The binder, a nanobody (VHH), covers a patch of the target made of three parts. A loop running from R11 to Y16, with P14 exposed, lies beside a helical stretch carrying G86, D89, E90, R92 and L93, and the loop residues G97, A98 and R100 are close by. Basic side chains (K4, R6, R11, K105) surround much of the patch, while D89 and E90 make the helical part locally acidic. The target is a RidA family protein from Alphaproteobacteria; this family is known for clearing reactive enamine and imine intermediates. The structures and rankings below all came from computation, and no effect described here has been checked at the bench.

Target sequence: MHRKIRPAELRTNPNYSHGIEVAPGNRFLAVAGQTGQRPDGSVPDGIAAQADLAWANVLTVLRETGMGPEHIVHYTSYIVSGVDTGPYDEARLRHLGAARPASTKIIVAGLARPELLCEVQAFAAAPVGTEEPVV

In the starting design, CDR1 and CDR2 were modelled against P14, L93 and the G97/A98 loop, and CDR3 supplied several acidic residues facing the basic side chains. Each variant was compared with the incumbent, the best design at that point. Numbering is sequential along each chain.

Starting binder sequence: EVQLVESGGGLVQAGGFLRLSCELRGSTFKYYFVAWFRQAPGKEREFVAGMSTDAYYAEFVKGRFTISRDNAKSTVYLQMSSLKPEDTAIYFCARLVDDGDVDDPENYDYWGRGTQVTVSS

Modelled complex:
Amino acid sequence: MHRKIRPAELRTNPNYSHGIEVAPGNRFLAVAGQTGQRPDGSVPDGIAAQADLAWANVLTVLRETGMGPEHIVHYTSYIVSGVDTGPYDEARLRHLGAARPASTKIIVAGLARPELLCEVQAFAAAPVGTEEPVV
Amino acid sequence: EVQLVESGGGLVQAGGFLRLSCELRGSTFKYYFVAWFRQAPGKEREFVAGMSTDAYYAEFVKGRFTISRDNAKSTVYLQMSSLKPEDTAIYFCARLVDDGDVDDPENYDYWGRGTQVTVSS
């Protein structure tokens, strides 16, 4: 597990860590921004379905390298202005489980396609030797 | 639909103890931060304690109250001891879904109806 950094000088928040420290001997994974798109490019209606799929897509990328939500170091949430953030936050917490990475949440004017309501990018790290074999 | 149901309030003498319960219905309970707030007459609601995986306490109740949870029963408990007359209030439980401050009532999306705690001198 990476070290959670929660300085006493900063306000306590149960939903994220102020920092995540990664020790030497870890491999790094950058997860490109994931939206609520299915493999065929279709996008479900509404923020609840899109947030669930965006986070599921993040976890899918993590699994390709033998990682899970506990390996996320930092993620950034992009939510379109005017969208109810409650269903997004519910999906995020459900997919993270007990994990509390460092976090940024940003309200944006829009995303690359007008039907997209949220996007998640992430960075993760895991000890060398936990990855799937490379050919 | 999401509901929070408090119980366990009552009248107790100073120095006594009570256990409050808050049952979360209609939602996946695991991992949500659930908190207790209290409101005395003419005062604003103030944070008492809250928990998801870790417990958080307001300074004024630290050491006297203990929060715990039972995920199988979807219930959060507030064990109150060494009660003082100034603890007299309606106690509410609430669910945090926002990543904002835990002590701000506006960050909570569902609230219980409250349970009265009265501490006599």

### Y32F + V97S

Binder Y32, in CDR1, hydrogen-bonded to target E90 and packed against L93. V97, in CDR3, only grazed D89, R92 and L93. The pair ranked level with the incumbent, which was kept. F32 still packed on E90 and L93 without the hydrogen bond, while S97 held no lasting contact. The retained aromatic ring may explain why losing the hydroxyl cost so little, though the edits were not separated.

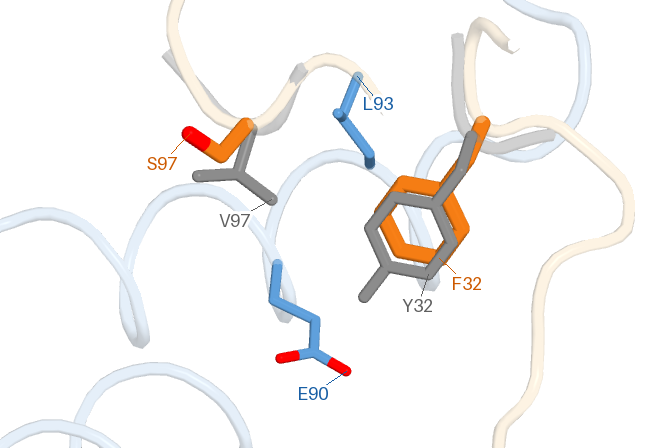
Y32F and V97S, with the old side chains gray, the new ones orange, and target E90 and L93 blue. Throughout, dashed lines are the polar contacts of just the one model drawn; the description keeps to bonds found in a majority of the models.

### S52W + G100Y

S52, in CDR2, lay at the edge of target P14, and G100, in CDR3, made a backbone hydrogen bond to N13. The double edit was disfavored by the calculation, and the incumbent stayed. Neither new aromatic residue was placed with confidence. Both positions had held small residues, so added bulk is a plausible cause, but the result does not show which edit mattered.

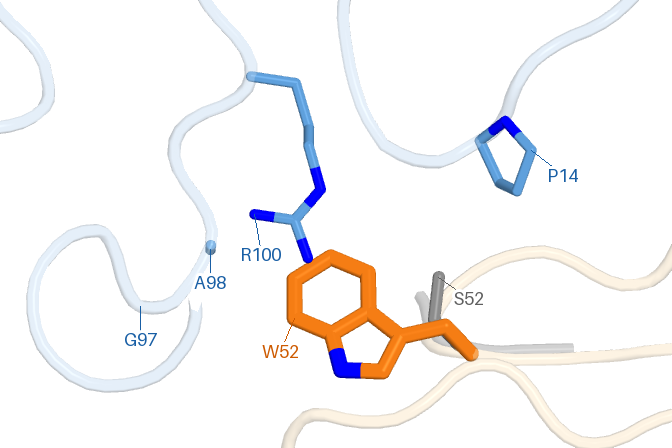
S52W, with target P14, G97, A98 and R100.

### S27L

S27, in CDR1, had no stable contact with the target. The variant performed on a par with the incumbent in silico and was not carried forward. L27 also made no stable contact. Elsewhere, T53 now packed on target A98, Y56 hydrogen-bonded to R6, and D98 packed on D89, yet the ranking did not move. A position this detached from the interface would be expected to have little direct influence.

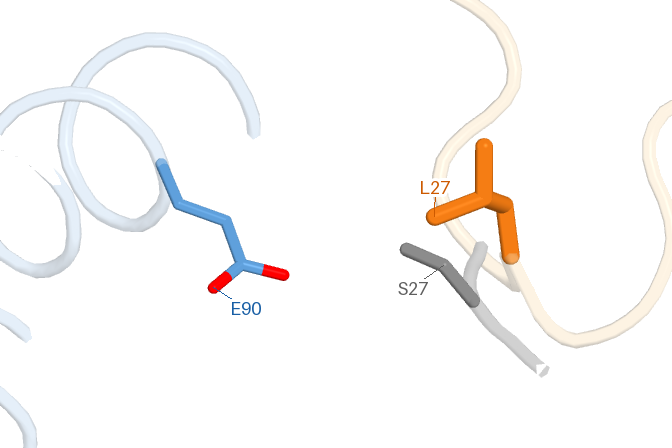
S27L, with target E90.

### F33L

F33, in CDR1, packed against target P14. The edit to leucine underperformed the incumbent in silico and was dropped. L33 had no reliable placement. Leucine is hydrophobic but not aromatic, so the loss of the ring against proline is a likely reason.

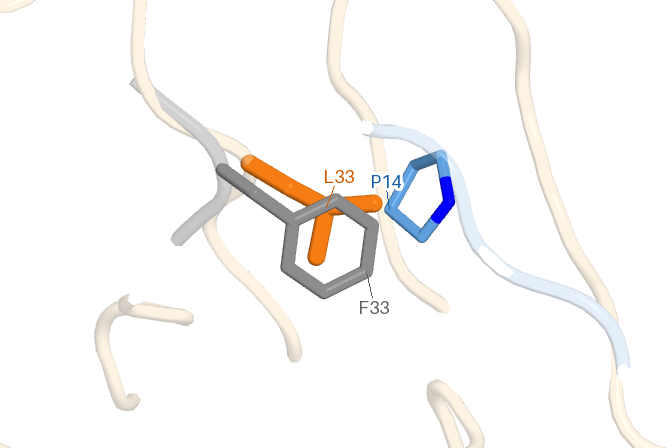
F33L, with target P14.

### Y56R

Y56, in CDR2, packed on target T12 and P14. Replacing it with arginine left the ranking essentially unchanged, and the incumbent was retained. R56 hydrogen-bonded to T12, both to its side chain and to its backbone, and D99 of the binder gained a salt bridge with R92. The new polar contacts may have offset the lost packing.

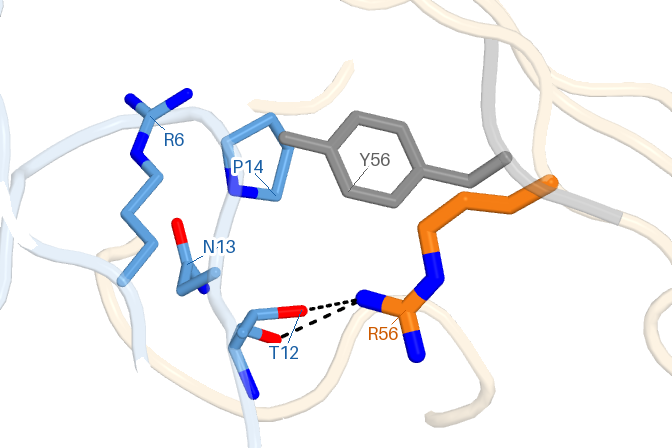
Y56R, with target R6, T12, N13 and P14.

### S52V + Y56G

This variant changed two CDR2 positions: S52, which lightly touched target P14, and Y56, which packed on T12 and P14. It was disfavored by the calculation, so neither edit was kept. Neither V52 nor G56 had a dependable position in the model. Glycine has no side chain to replace the tyrosine packing, which may have contributed, but the share owed to S52V is unknown.

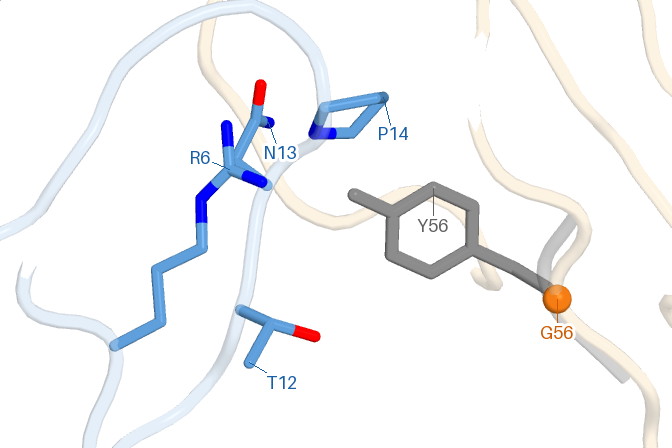
Y56G, with target R6, T12, N13 and P14.

### F33P

The edit returned to F33 and its packing on target P14, this time introducing proline. The incumbent outperformed it in silico and remained in place. P33 could not be placed confidently. Like leucine, proline lacks an aromatic ring, which again offers a likely explanation.

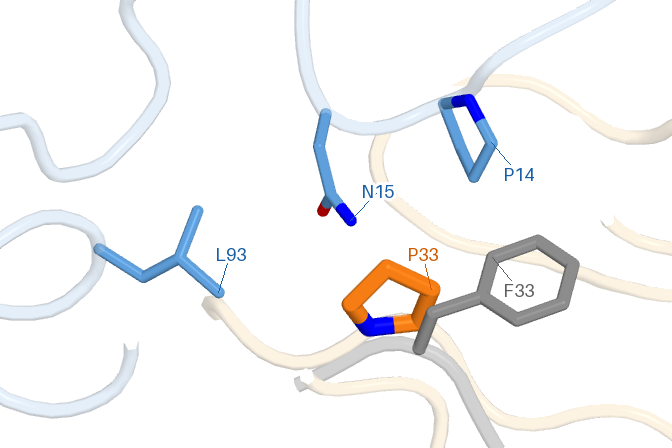
F33P, with target P14, N15 and L93.

### D98G

D98, in CDR3, made a backbone hydrogen bond to target N15, while its negative charge lay close to that of D89. Glycine at this position was strongly favored by the calculation, and D98G became the new incumbent. G98 kept the backbone bond to N15 and added one to N13. L96 and V97 also gained backbone hydrogen bonds to N15, and R95 formed a salt bridge with E90, while the Y32 bond to E90 was lost. Removing a negative charge from beside D89 probably helped.

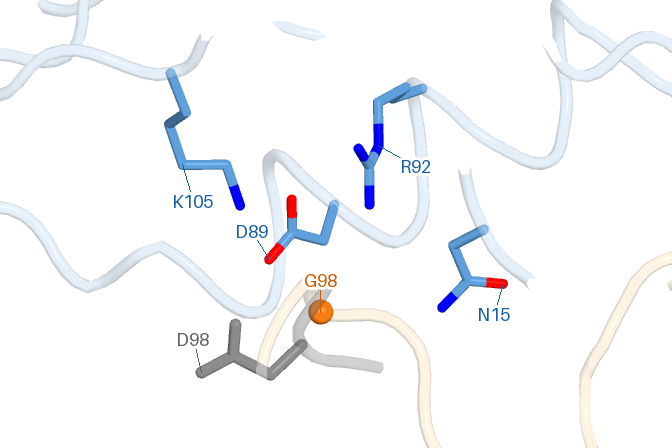
D98G, with target N15, D89, R92 and K105.

### G98R + G100E

Both edits fell in CDR3 of the new incumbent, where G98 made backbone hydrogen bonds to target N13 and N15, and G100 made one to N13. The variant was far behind in silico, and the incumbent was unchanged. R98 formed a salt bridge with D84 and a hydrogen bond to T85, and E100 kept its backbone bond to N13. Y32 regained its bond to E90, V97 packed on G86, and D99 packed on K105. However, G98's backbone bonds were gone, as were those from L96 to N15 and from V97 to N15 and R92. The larger side chains may have disturbed the loop, but the edits cannot be judged separately.

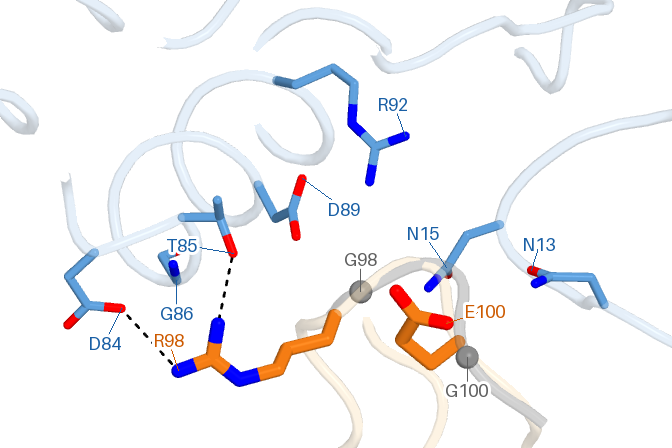
G98R and G100E, with target N13, N15, D84, T85, G86, D89 and R92.

### Y32S + G98D

Y32 packed on target E90 and L93, and G98 supplied backbone hydrogen bonds to N13 and N15. The calculation strongly disfavored this combination, and the incumbent stood. Neither S32 nor D98 had a trustworthy position. The pair removed an aromatic ring and restored an acid near D89; either change could have hurt, and the variant does not apportion the loss.

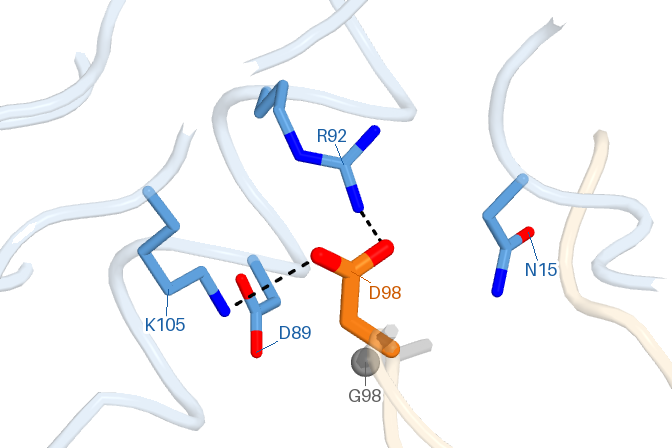
G98D, with target N15, D89, R92 and K105.

### S52N + N107D

S52 still did little more than brush target P14, and N107, in CDR3, had no stable contact. Together the edits outperformed the incumbent in silico, and both were carried forward alongside D98G. The N52 side chain hydrogen-bonded to the backbone of P14, whereas D107 touched nothing consistently. D54 gained a salt bridge with K4, D101 a hydrogen bond to N13, and V102 a backbone-to-backbone bond with T12; V97 lost its backbone bond to N15. The longer polar side chain at 52 offers a direct reason for the gain, though a contribution from N107D cannot be excluded.

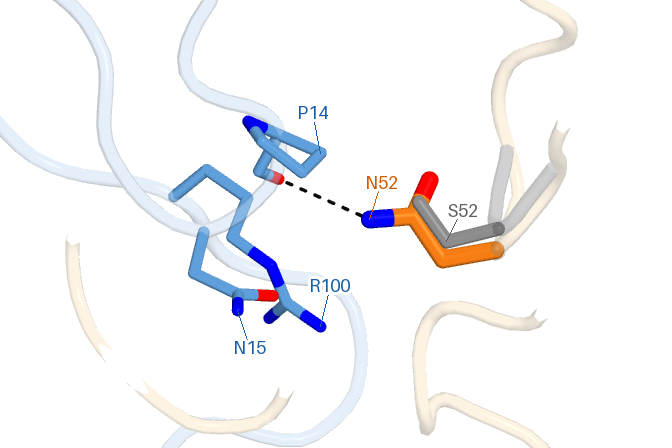
S52N, with target P14, N15 and R100.

### D54N + G100S

D54, in CDR2, formed salt bridges with target K4 and R6, and G100 made its backbone hydrogen bond to N13. The variant was much weaker by the calculation and was rejected. N54 had no stable contact, and S100 only skimmed N13. N52 also lost its bond to P14, and Y56 lost both its bond to R6 and its packing on P14. Asparagine carries no charge to pair with K4 and R6, a probable factor, but G100S may also have contributed.

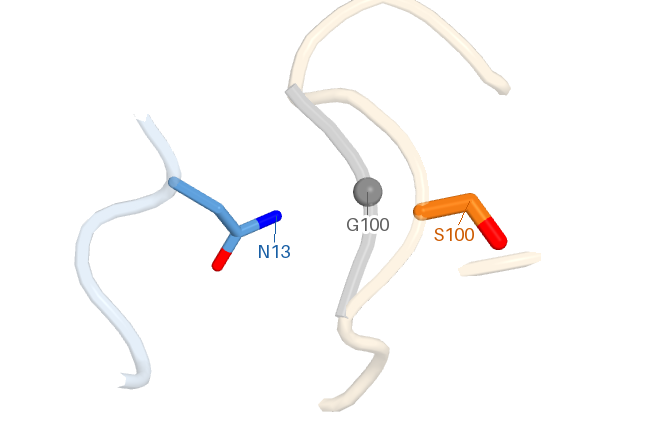
G100S, with target N13.

### G98E

This single edit put glutamate at G98, which was making a backbone hydrogen bond to target N15. It ranked far below the incumbent, which was retained. E98 kept the bond to N15, added one to N13, and formed a salt bridge with R92, but it also lay against D89, a like charge. Y31 moved its packing from A98 to L93, and D107 formed a salt bridge with R11. The R95 salt bridge with E90 and the L96 backbone bond to N15 disappeared. Repulsion from D89 is a reasonable inference, with the new salt bridge apparently unable to compensate.

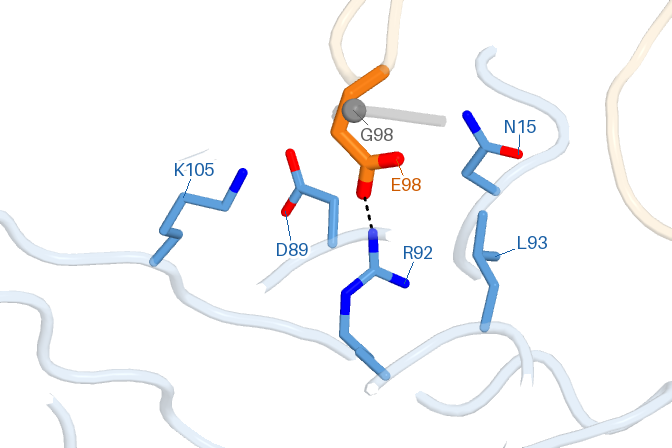
G98E, with target N15, D89, R92, L93 and K105.

### Y31F

Y31, in CDR1, packed on target G97 and A98 and made a backbone hydrogen bond to R100. The edit to phenylalanine neither gained nor lost ground in silico, and the incumbent was kept. F31 reproduced all these contacts. The tyrosine hydroxyl had no recorded role here, which fits the unchanged ranking.

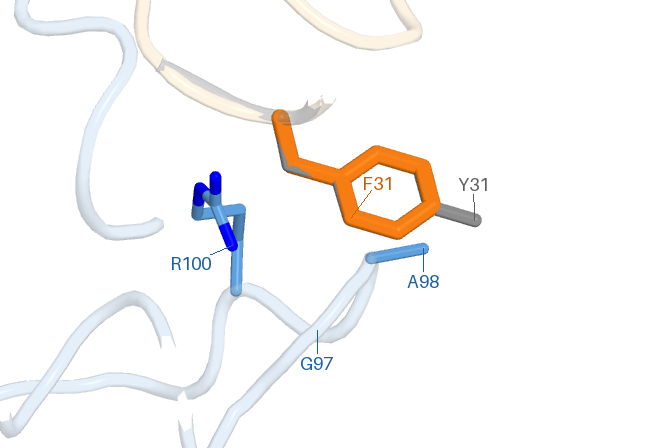
Y31F, with target G97, A98 and R100.

### Y56E

In the incumbent, Y56 hydrogen-bonded to target R6 and packed on T12 and P14. Glutamate was disfavored by the calculation, and the tyrosine stayed. E56 packed only on T12 and formed no salt bridge with R6. Also missing were the D54 salt bridge with K4, the D101 bond to N13 and the V102 bond with T12. Glutamate seems to have replaced too little of the tyrosine contact, whereas arginine, tried earlier, had formed new hydrogen bonds to T12.

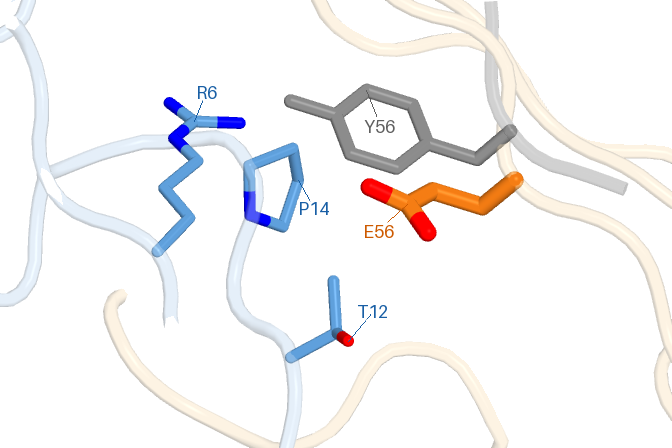
Y56E, with target R6, T12 and P14.

### L96F + D99N

Both positions are in CDR3. L96 packed on target P14 and made a backbone hydrogen bond to N15. D99 formed salt bridges with R92 and K105, packed on Y16, and made a backbone bond to N13, despite having D89 nearby. The double edit underperformed by a wide margin in silico, and neither change was adopted. F96 packed on N13 and P14 but lost the bond to N15; N99 kept only its backbone bond to N13. D101 gained contacts with T12, while Y31 lost A98, R95 lost E90, and V97 lost D89. Losing the charge at 99 is a likely contributor, but the effect of L96F was not isolated.

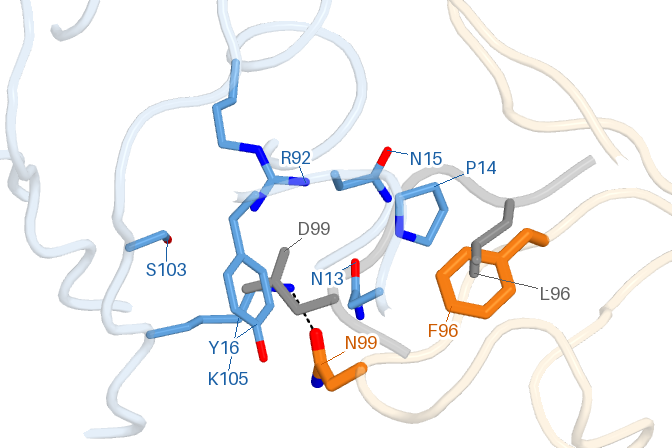
L96F and D99N, with target N13, P14, N15, Y16, R92, S103 and K105.

### The final design

The best design overall carried D98G, S52N and N107D. It ranked far above the starting design, with moderate confidence in its predicted interface.

Final binder sequence: EVQLVESGGGLVQAGGFLRLSCELRGSTFKYYFVAWFRQAPGKEREFVAGMNTDAYYAEFVKGRFTISRDNAKSTVYLQMSSLKPEDTAIYFCARLVGDGDVDDPEDYDYWGRGTQVTVSS

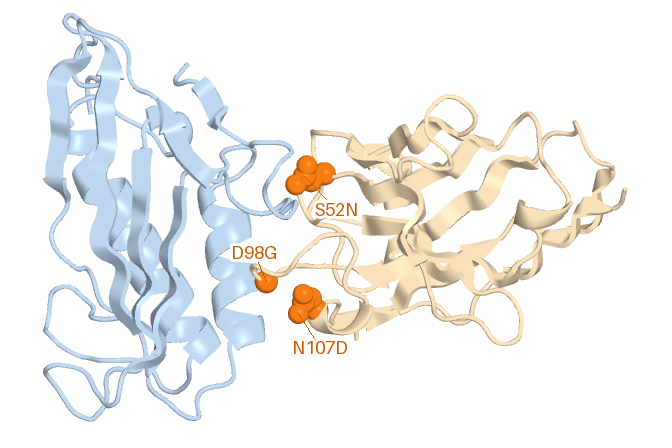
The whole final complex, with the target pale blue, the binder pale orange, and the side chains that differ from the start shown as orange spheres.

### What this target wants from a binder

The predictions favor an aromatic residue at 33 against target P14, since leucine and proline each ranked worse alone. Position 31 accepted either tyrosine or phenylalanine beside G97 and A98. An aromatic also appears suitable at 32, although serine was tried only alongside G98D. At 56, tyrosine and arginine ranked alike in the starting design, while glutamate was disfavored later.

Glycine at 98 has the clearest support. Glutamate alone was strongly disfavored there, and aspartate and arginine appeared only in losing pairs. The predictions therefore advise against an acid beside D89, and a salt bridge gained at 98 should not be assumed to repay its cost. Glycine at 100 is a sensible default, but every substitution there was paired with another edit.

Asparagine at 52 is favored for its contact with P14, with some doubt because N107D came with it. Acids at 54 and 99 suit the basic K4, R6, R92 and K105, though their neutral replacements were also tested only in pairs. D101 and D103, facing R11, and R95, facing E90, fit the same charge logic but were never varied. Overall, the predictions favor aromatic contact around P14, acids placed toward the basic residues, and a small, uncharged residue beside D89.